# Shaping a nanobody against a molybdopterin synthase sulfur carrier

The target was the sulfur carrier subunit of molybdopterin synthase from Alphaproteobacteria, a small protein that delivers sulfur during molybdenum cofactor synthesis.

Target sequence: MKIIYFSWVRERIGINHEIINLPKDINNIEKLLDFLSHKGSGYKDALSNKKVLKFSVNFEFVDITHKIKNDDEIAIFPPVTGG

Starting nanobody: QVQLVQSGGGLVQAGGSLRLSCAASVRLSAIDIMGWYRQAPGKQRELVADIDSDGGTVYADSGKGRFTISRDNAKNTVYLQMNRLKPEDTAVYYCHAIIFDGTLRRAWGQGTQVTVSS

Predicted structure:
Amino acid sequence: MKIIYFSWVRERIGINHEIINLPKDINNIEKLLDFLSHKGSGYKDALSNKKVLKFSVNFEFVDITHKIKNDDEIAIFPPVTGG
Amino acid sequence: QVQLVQSGGGLVQAGGSLRLSCAASVRLSAIDIMGWYRQAPGKQRELVADIDSDGGTVYADSGKGRFTISRDNAKNTVYLQMNRLKPEDTAVYYCHAIIFDGTLRRAWGQGTQVTVSS
């Protein structure tokens, strides 16, 4: 699974993209965030407030309940300010 | 639309080297991620390497230690240096660019054939 981080999410995590092997029990965005949060303090800091985060799966915007597979490309980013 | 023009590639013997180039129609500072995917016949397109606007890199295991991605901001070009090529590296290589500007978009290059003979 390829994961891309943008804006302050990327800054707190310390990298802007990575490849992971998705554990079999992780099948949606929310579970993925919980899994990633355990990788380090930067991940926990960036991903703990799930309500402010936006997501895409294979370049399509989705909500936190969206199902995922190991061959998906995920992006995690804050809301765009503009209105 | 961002346009990506690829060059390089071709036929090389196993153990040889090639450098792929990908020129963008916009400044690289306007692109969040650039890199390469590859697709062998009958297989899914797979990541090879990516580079971000800060110079951070990600490599797939298949080319790790043999491939190097780099960028030249003055030429709006990223390069993939491929060393110690194997027949298994034979594929069409596609450059891509990801832009986040309130929407998430991706552009693809035209593809270039890399063929590694044994």

The site lay mainly on the target's strands and adjoining loops. It combined a hydrophobic patch (Ile4, Phe6, Phe59, Phe61 and Phe77), a stretch from Asn16 to Ile19, and the charged residues Lys2, Arg10 and Glu73. The nanobody met it with framework residues and its three binding loops, CDR1, CDR2 and CDR3. Numbering here is sequential along each chain and follows no antibody scheme.

In each round, a script made one or two swaps in the template, meaning the best nanobody so far. All structures were predicted, and every change in binding was a computer model's judgment of them rather than a measurement.

## The loops around target Phe6 and Asn16

Round 1 put asparagine in place of Asp32 in CDR1 and histidine in place of Leu104 in CDR3. Both original residues had rested against target Phe6, and the leucine also reached target Phe59. The variant ranked lower and was dropped. It could not be placed reliably on the target. A polar histidine may have suited the aromatic patch less well than leucine, but either swap could have been responsible.

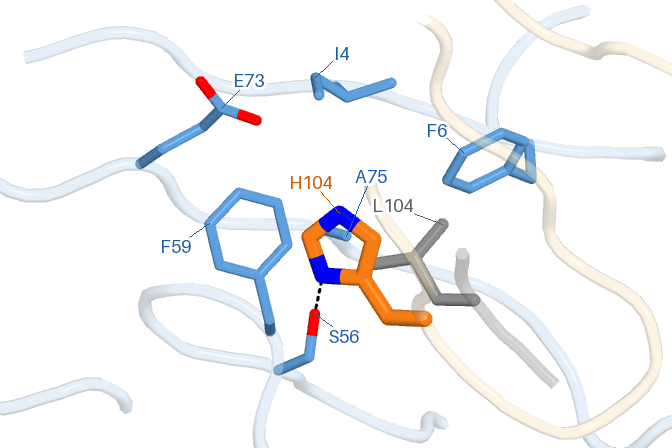
Histidine (new, orange) in place of Leu104 (old, gray), with target residues including Phe6 and Phe59 in blue. Only one of the repeated predictions is pictured each time, with dashes for its possible hydrogen bonds; a bond that most other predictions lack is treated as absent in the text.

Round 2 tried glutamate in place of Asp52, a CDR2 residue that lay against target Asn16 and hydrogen-bonded to it. This design was expected to be a weaker binder, so aspartate stayed. No dependable binding geometry emerged. Since the charge was unchanged, the extra side-chain length was the likely difficulty.

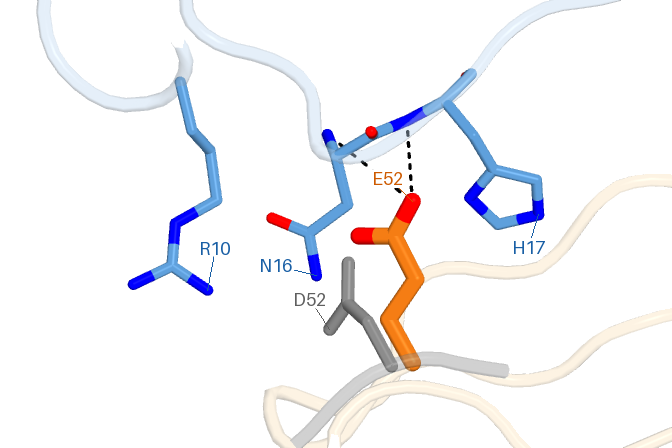
Glutamate in place of Asp52, near target Arg10, Asn16 and His17.

## The surface around target His17 and Lys2

Round 3 introduced phenylalanine in place of Ile33 in CDR1 and isoleucine in place of Val58 in CDR2. Ile33 had touched target Ile4 and His17, while Val58 had touched target His17 and Ile19. The pair ranked higher and became the template.

Both residues kept their partners, with Phe33 adding target Phe6 and Asn16, and Ile58 adding target Lys2 and Glu18. Elsewhere in the binder, Asp54 gained a hydrogen bond to target Asn16, the Gly56 backbone gained one to target His17, and Ile98 reached target Ile4. The larger hydrophobic side chains probably filled spare room, though their contributions could not be separated.

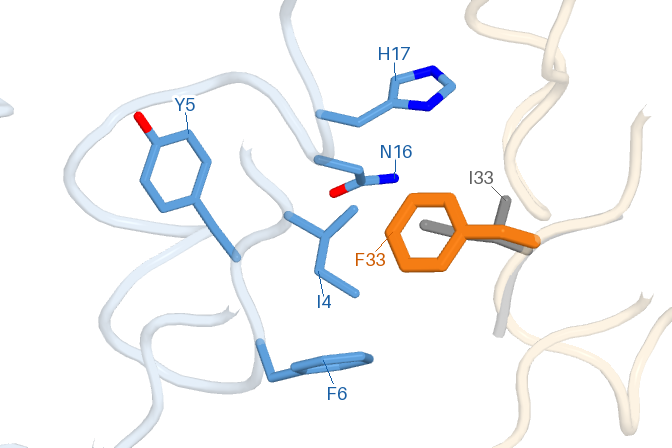
Phenylalanine in place of Ile33, among target Ile4, Phe6, Asn16 and His17.

In round 4, the swap was glutamate in place of Asp50, whose acidic group in CDR2 had formed a salt bridge with target Lys2. The model predicted a stronger binder, and the swap was carried forward. Glu50 preserved the bridge, lay against target Lys2 and His17, and hydrogen-bonded to that histidine. One more methylene group apparently let the acid serve both partners. The same chemical change had gone the other way at position 52, a reminder that useful length depends on location.

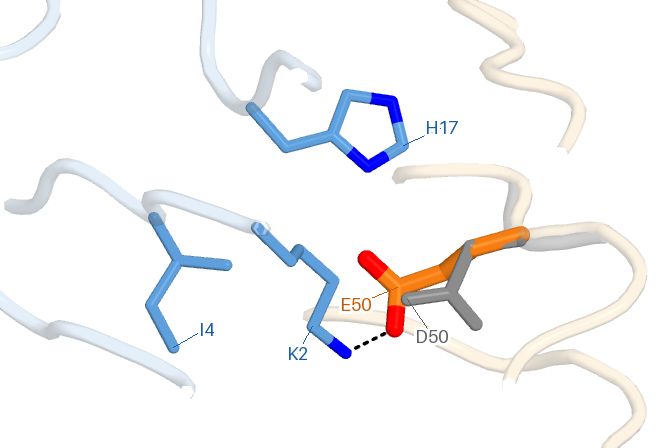
Glutamate in place of Asp50, beside target Lys2, Ile4 and His17.

Round 5 combined serine in place of Asp52 with glycine in place of Arg106. By then Asp52 was hydrogen-bonding to both target Asn16 and His17. Arg106, in CDR3, leaned on target Phe59 and formed a salt bridge with target Glu73, although it also sat near the like charge of target Lys2. The design ranked lower, leaving the template unchanged.

Ser52 touched target Asn16 without either hydrogen bond, and Gly106 only grazed target Phe59, which binder His96 now contacted. The lost polar interactions at either position could explain the decline.

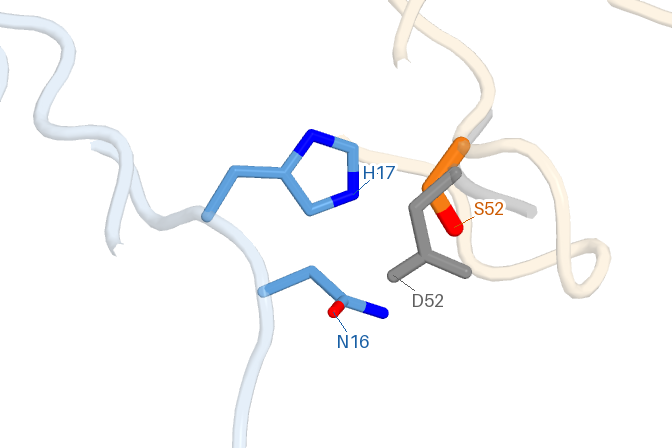
Serine in place of Asp52, next to target Asn16 and His17.

## CDR3 and the aromatic patch

Round 6 placed threonine in place of Ile99, a CDR3 residue with no lasting contact with the target. The result ranked higher and became the template. Thr99 made no lasting contact either, so the contacts did not explain the gain.

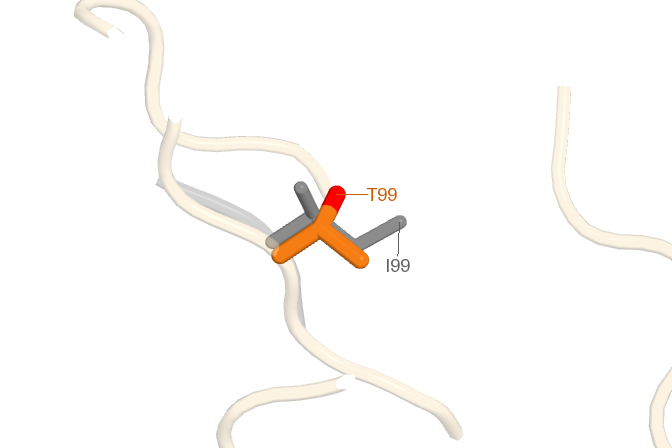
Threonine in place of Ile99, with no target residue near enough to draw.

Round 7 tested glutamate in place of Thr103, another CDR3 residue without a regular partner on the target. The ranking was essentially unchanged, and the template kept threonine. Glu103 also found no consistent partner, in keeping with a position that tolerated an added charge.

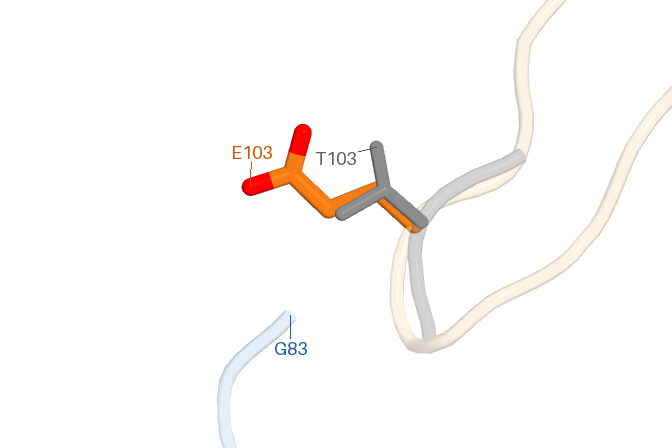
Glutamate in place of Thr103, shown with target Gly83.

Round 8 again used glutamate in place of Thr103, now with proline in place of Leu104. The threonine had been unengaged, while the leucine had touched target Phe6 and Phe59. A stronger binder was expected, and both swaps entered the template.

Pro104 retained those two rings and added target Phe77, and Glu103 settled against target Phe61. Binder Leu47 lost a contact with target Lys2. Because the glutamate alone had made little difference, the gain probably came from proline, by itself or in cooperation with its neighbor. Proline restricts the backbone and offers a compact ring that fits well against aromatic faces.

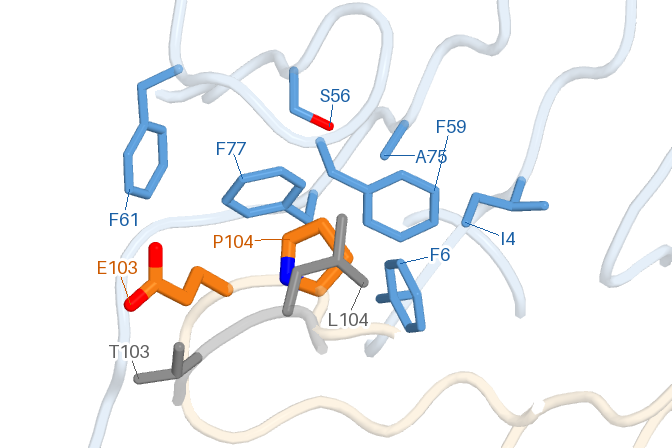
Proline in place of Leu104 and glutamate in place of Thr103, with target Phe6, Phe59, Phe61 and Phe77.

## Polar contacts at target Asn16 and Glu73

Round 9 returned to glutamate in place of Asp52. In this template, the aspartate touched target Asn16 and His17 and hydrogen-bonded to the asparagine. The variant ranked far lower and was discarded.

Glu52 hydrogen-bonded to both target residues, but its neighbors in the binder gave up contacts. Asp54 and Gly56 lost their hydrogen bonds, and Glu50 no longer nestled against target Lys2. The longer side chain probably disturbed the fit of CDR2 as a whole, outweighing its own new bond.

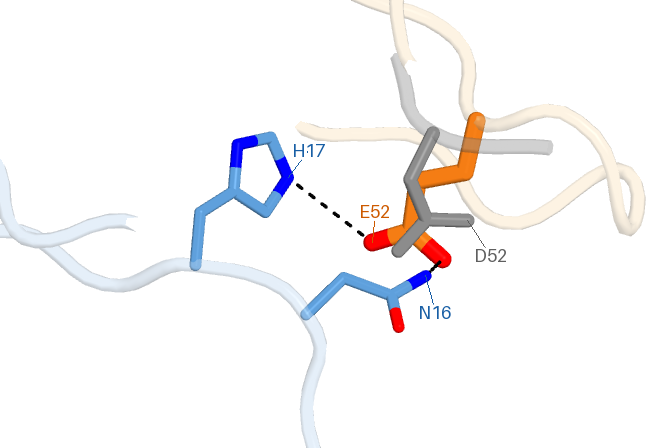
Glutamate in place of Asp52, alongside target Asn16 and His17.

Round 10 put phenylalanine in place of Arg106, which still lay on target Phe59 and paired with target Glu73 close to target Lys2. This was expected to be a much weaker binder, and arginine remained.

Phe106 touched target Phe59 but could form no salt bridge. Binder Ile98 and Pro104 lost that ring, binder Arg45 and His96 gained it, and binder Leu47 regained target Lys2. The bridge and the original packing were apparently worth more than relief from a nearby positive charge.

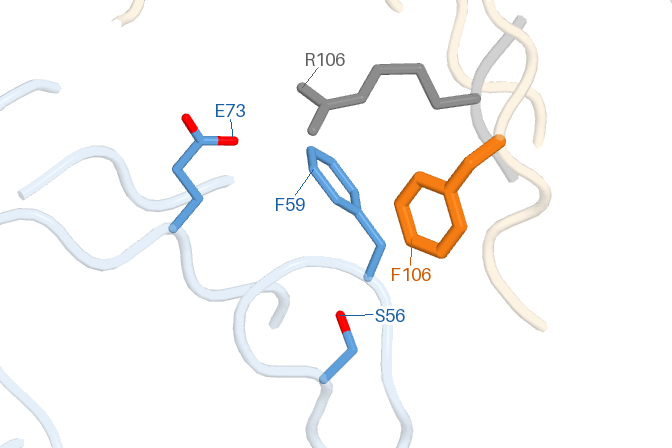
Phenylalanine in place of Arg106, near target Ser56, Phe59 and Glu73.

## The strand surface around target Ile4

Round 11 brought leucine in place of binder Tyr59 in CDR2 and leucine in place of Ile98 in CDR3. The tyrosine had only brushed target Ile19, whereas Ile98 sat against target Ile4 and Phe59. The pair ranked much lower and was not kept. The model could not settle on a bound arrangement. Altered branching at position 98 may have spoiled a close fit, but the tyrosine could also have supported the nanobody's own structure.

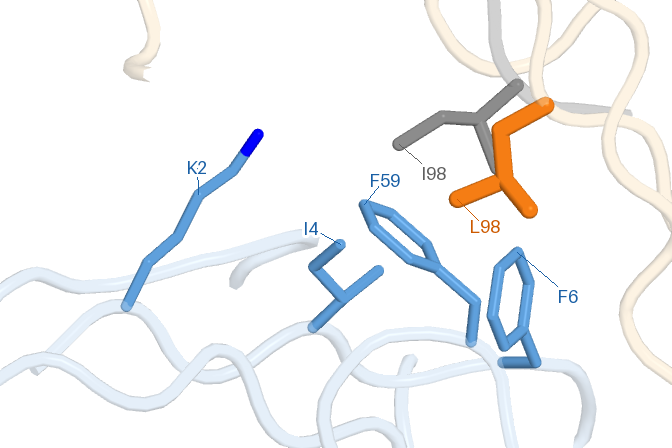
Leucine in place of Ile98, among target Lys2, Ile4, Phe6 and Phe59.

Round 12 tried tryptophan in place of Phe33, whose ring spanned target Ile4, Phe6, Asn16 and His17. The prediction was a far weaker binder, so the template stood. Trp33 held only target Asn16 and His17. Packing was also lost between binder Tyr37 and target Glu73, binder Leu47 and target Ile19, and binder Glu50 and target Lys2. The double ring was probably too bulky for a space that accommodated phenylalanine.

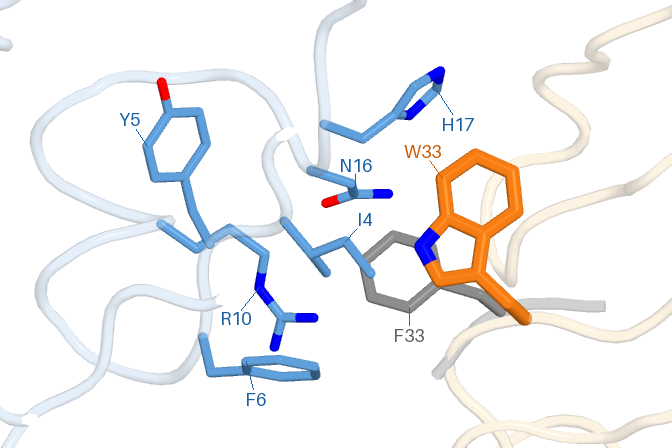
Tryptophan in place of Phe33, with target Ile4, Phe6, Asn16 and His17.

Round 13 paired tyrosine in place of Glu50 with glutamine in place of Ile98. Glu50 had linked target Lys2 and His17, and Ile98 had covered target Ile4 and Phe59. Ranking far lower, the variant was set aside. Its placement was too uncertain for contacts to be read. Removing an acid beside lysine and putting an amide on a hydrophobic surface were both plausible costs.

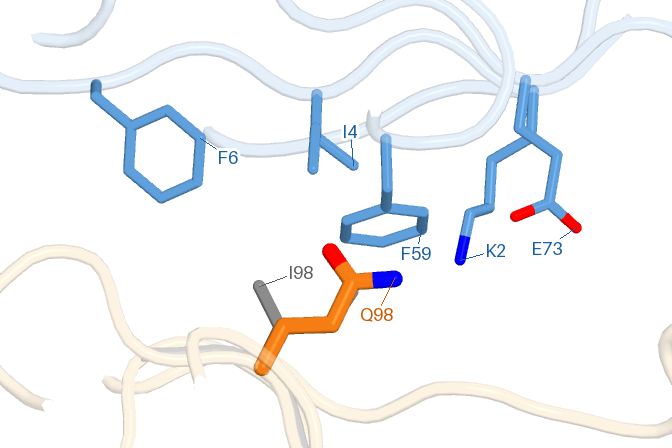
Glutamine in place of Ile98, overlaid on the earlier design's pose near target Ile4, Phe6 and Phe59.

## Along the target's phenylalanine rings

Round 14 introduced aspartate in place of Gly102, a CDR3 residue in glancing contact with target Phe61, Phe77 and Val80. A much weaker binder was expected, and glycine was retained. Asp102 rested against target Val80 alone. A charge may have been unwelcome on this nonpolar surface, or the loop may have needed glycine's backbone freedom.

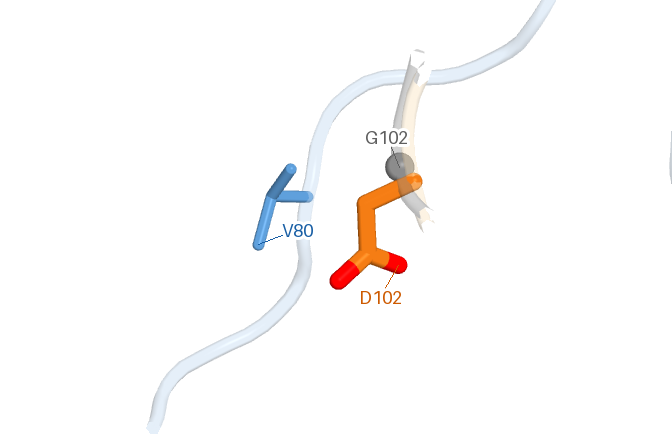
Aspartate in place of Gly102, beside target Val80.

Round 15 used asparagine in place of Glu50 and threonine in place of Pro104. The glutamate had engaged target Lys2 and His17, while the proline had met target Phe6, Phe59 and Phe77. The design ranked far lower, and neither swap survived. No trustworthy complex was predicted. As in round 13, position 50 lost its charge, but losing proline's shape and rigidity could have mattered as much.

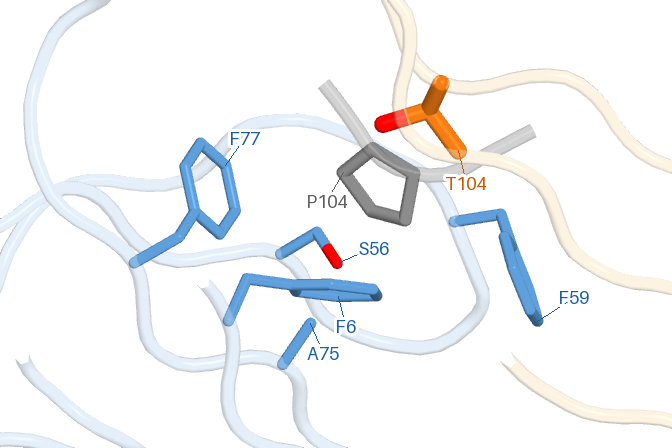
Threonine in place of Pro104, overlaid on the earlier design's pose near target Phe6, Phe59 and Phe77.

Round 16 put serine in place of Arg105 and histidine in place of Arg106. Arg105 had merely skimmed target Phe59, whereas Arg106 lay against it and bridged to target Glu73. The variant was expected to be a far weaker binder and was dropped.

Ser105 had no stable partner, and His106 kept target Phe59 without the bridge. Binder His96 and Trp108 gained that ring as binder Ile98 and Pro104 lost it. Ile98 also left target Ile4, and Pro104 picked up target Phe61. The resemblance to round 10 suggested the loss of Arg106 as a cause, without excluding a cost at position 105.

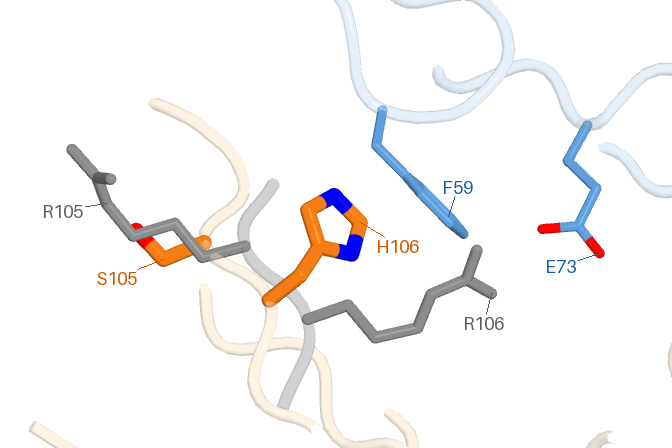
Histidine in place of Arg106 and serine in place of Arg105, with target Phe59 and Glu73.

Round 17 combined glutamate in place of Asp32 in CDR1 with tryptophan in place of Phe100 in CDR3. Asp32 had touched target Phe6 and formed a salt bridge with target Arg10, and Phe100 had lain against target Phe6 and Phe77. The pair ranked lower and was not adopted. Both larger residues kept the same partners, so the contacts offered no explanation.

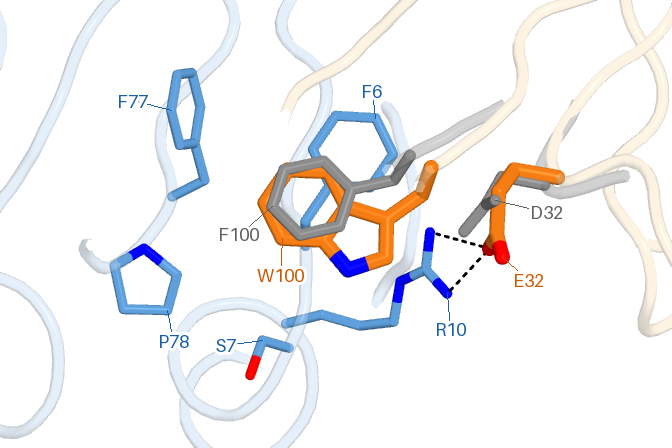
Tryptophan in place of Phe100 and glutamate in place of Asp32, near target Phe6, Arg10 and Phe77.

## The interface as a whole

The best design was the template from round 8, which ranked far higher than the starting nanobody. It carried Phe33, Glu50, Ile58, Thr99, Glu103 and Pro104.

Final nanobody: QVQLVQSGGGLVQAGGSLRLSCAASVRLSAIDFMGWYRQAPGKQRELVAEIDSDGGTIYADSGKGRFTISRDNAKNTVYLQMNRLKPEDTAVYYCHAITFDGEPRRAWGQGTQVTVSS

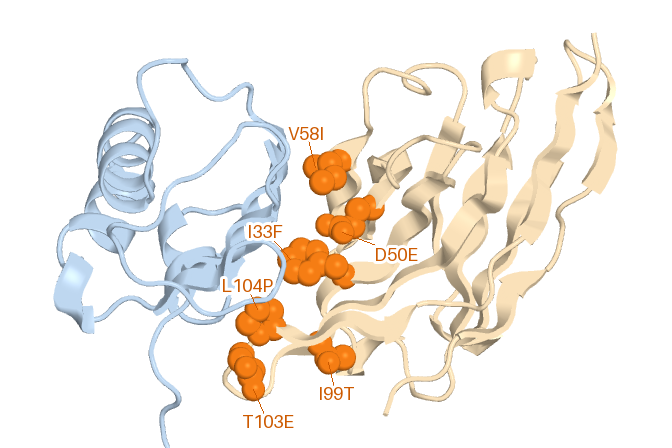
The final complex, with the target in pale blue, the binder in pale orange and the changed side chains as orange spheres.

Over the target's hydrophobic surface, the predictions favored closely fitting nonpolar side chains on the binder: phenylalanine at 33 and 100, isoleucine at 58 and 98, and proline at 104, with glycine at 102. The evidence for 58, 98 and 100 came only from paired swaps. Threonine was preferred at 99, for no reason visible in the contacts.

Around that surface, they favored polar groups of suitable charge and reach: glutamate at 50 for target Lys2 and His17, the shorter aspartate at 52 for target Asn16, and arginine at 106 for target Glu73 and Phe59. Binder Asp32 paired with target Arg10, while binder Tyr37, Asp54 and the Gly56 backbone supplied further hydrogen bonds.

The predictions argued against tryptophan at 33, a longer acid at 52, aspartate at 102 and replacing Arg106. Designs without an acid at 50 also ranked far lower, though each carried a second swap. Added size tended to be favored where it reached new partners while leaving the neighboring contacts intact.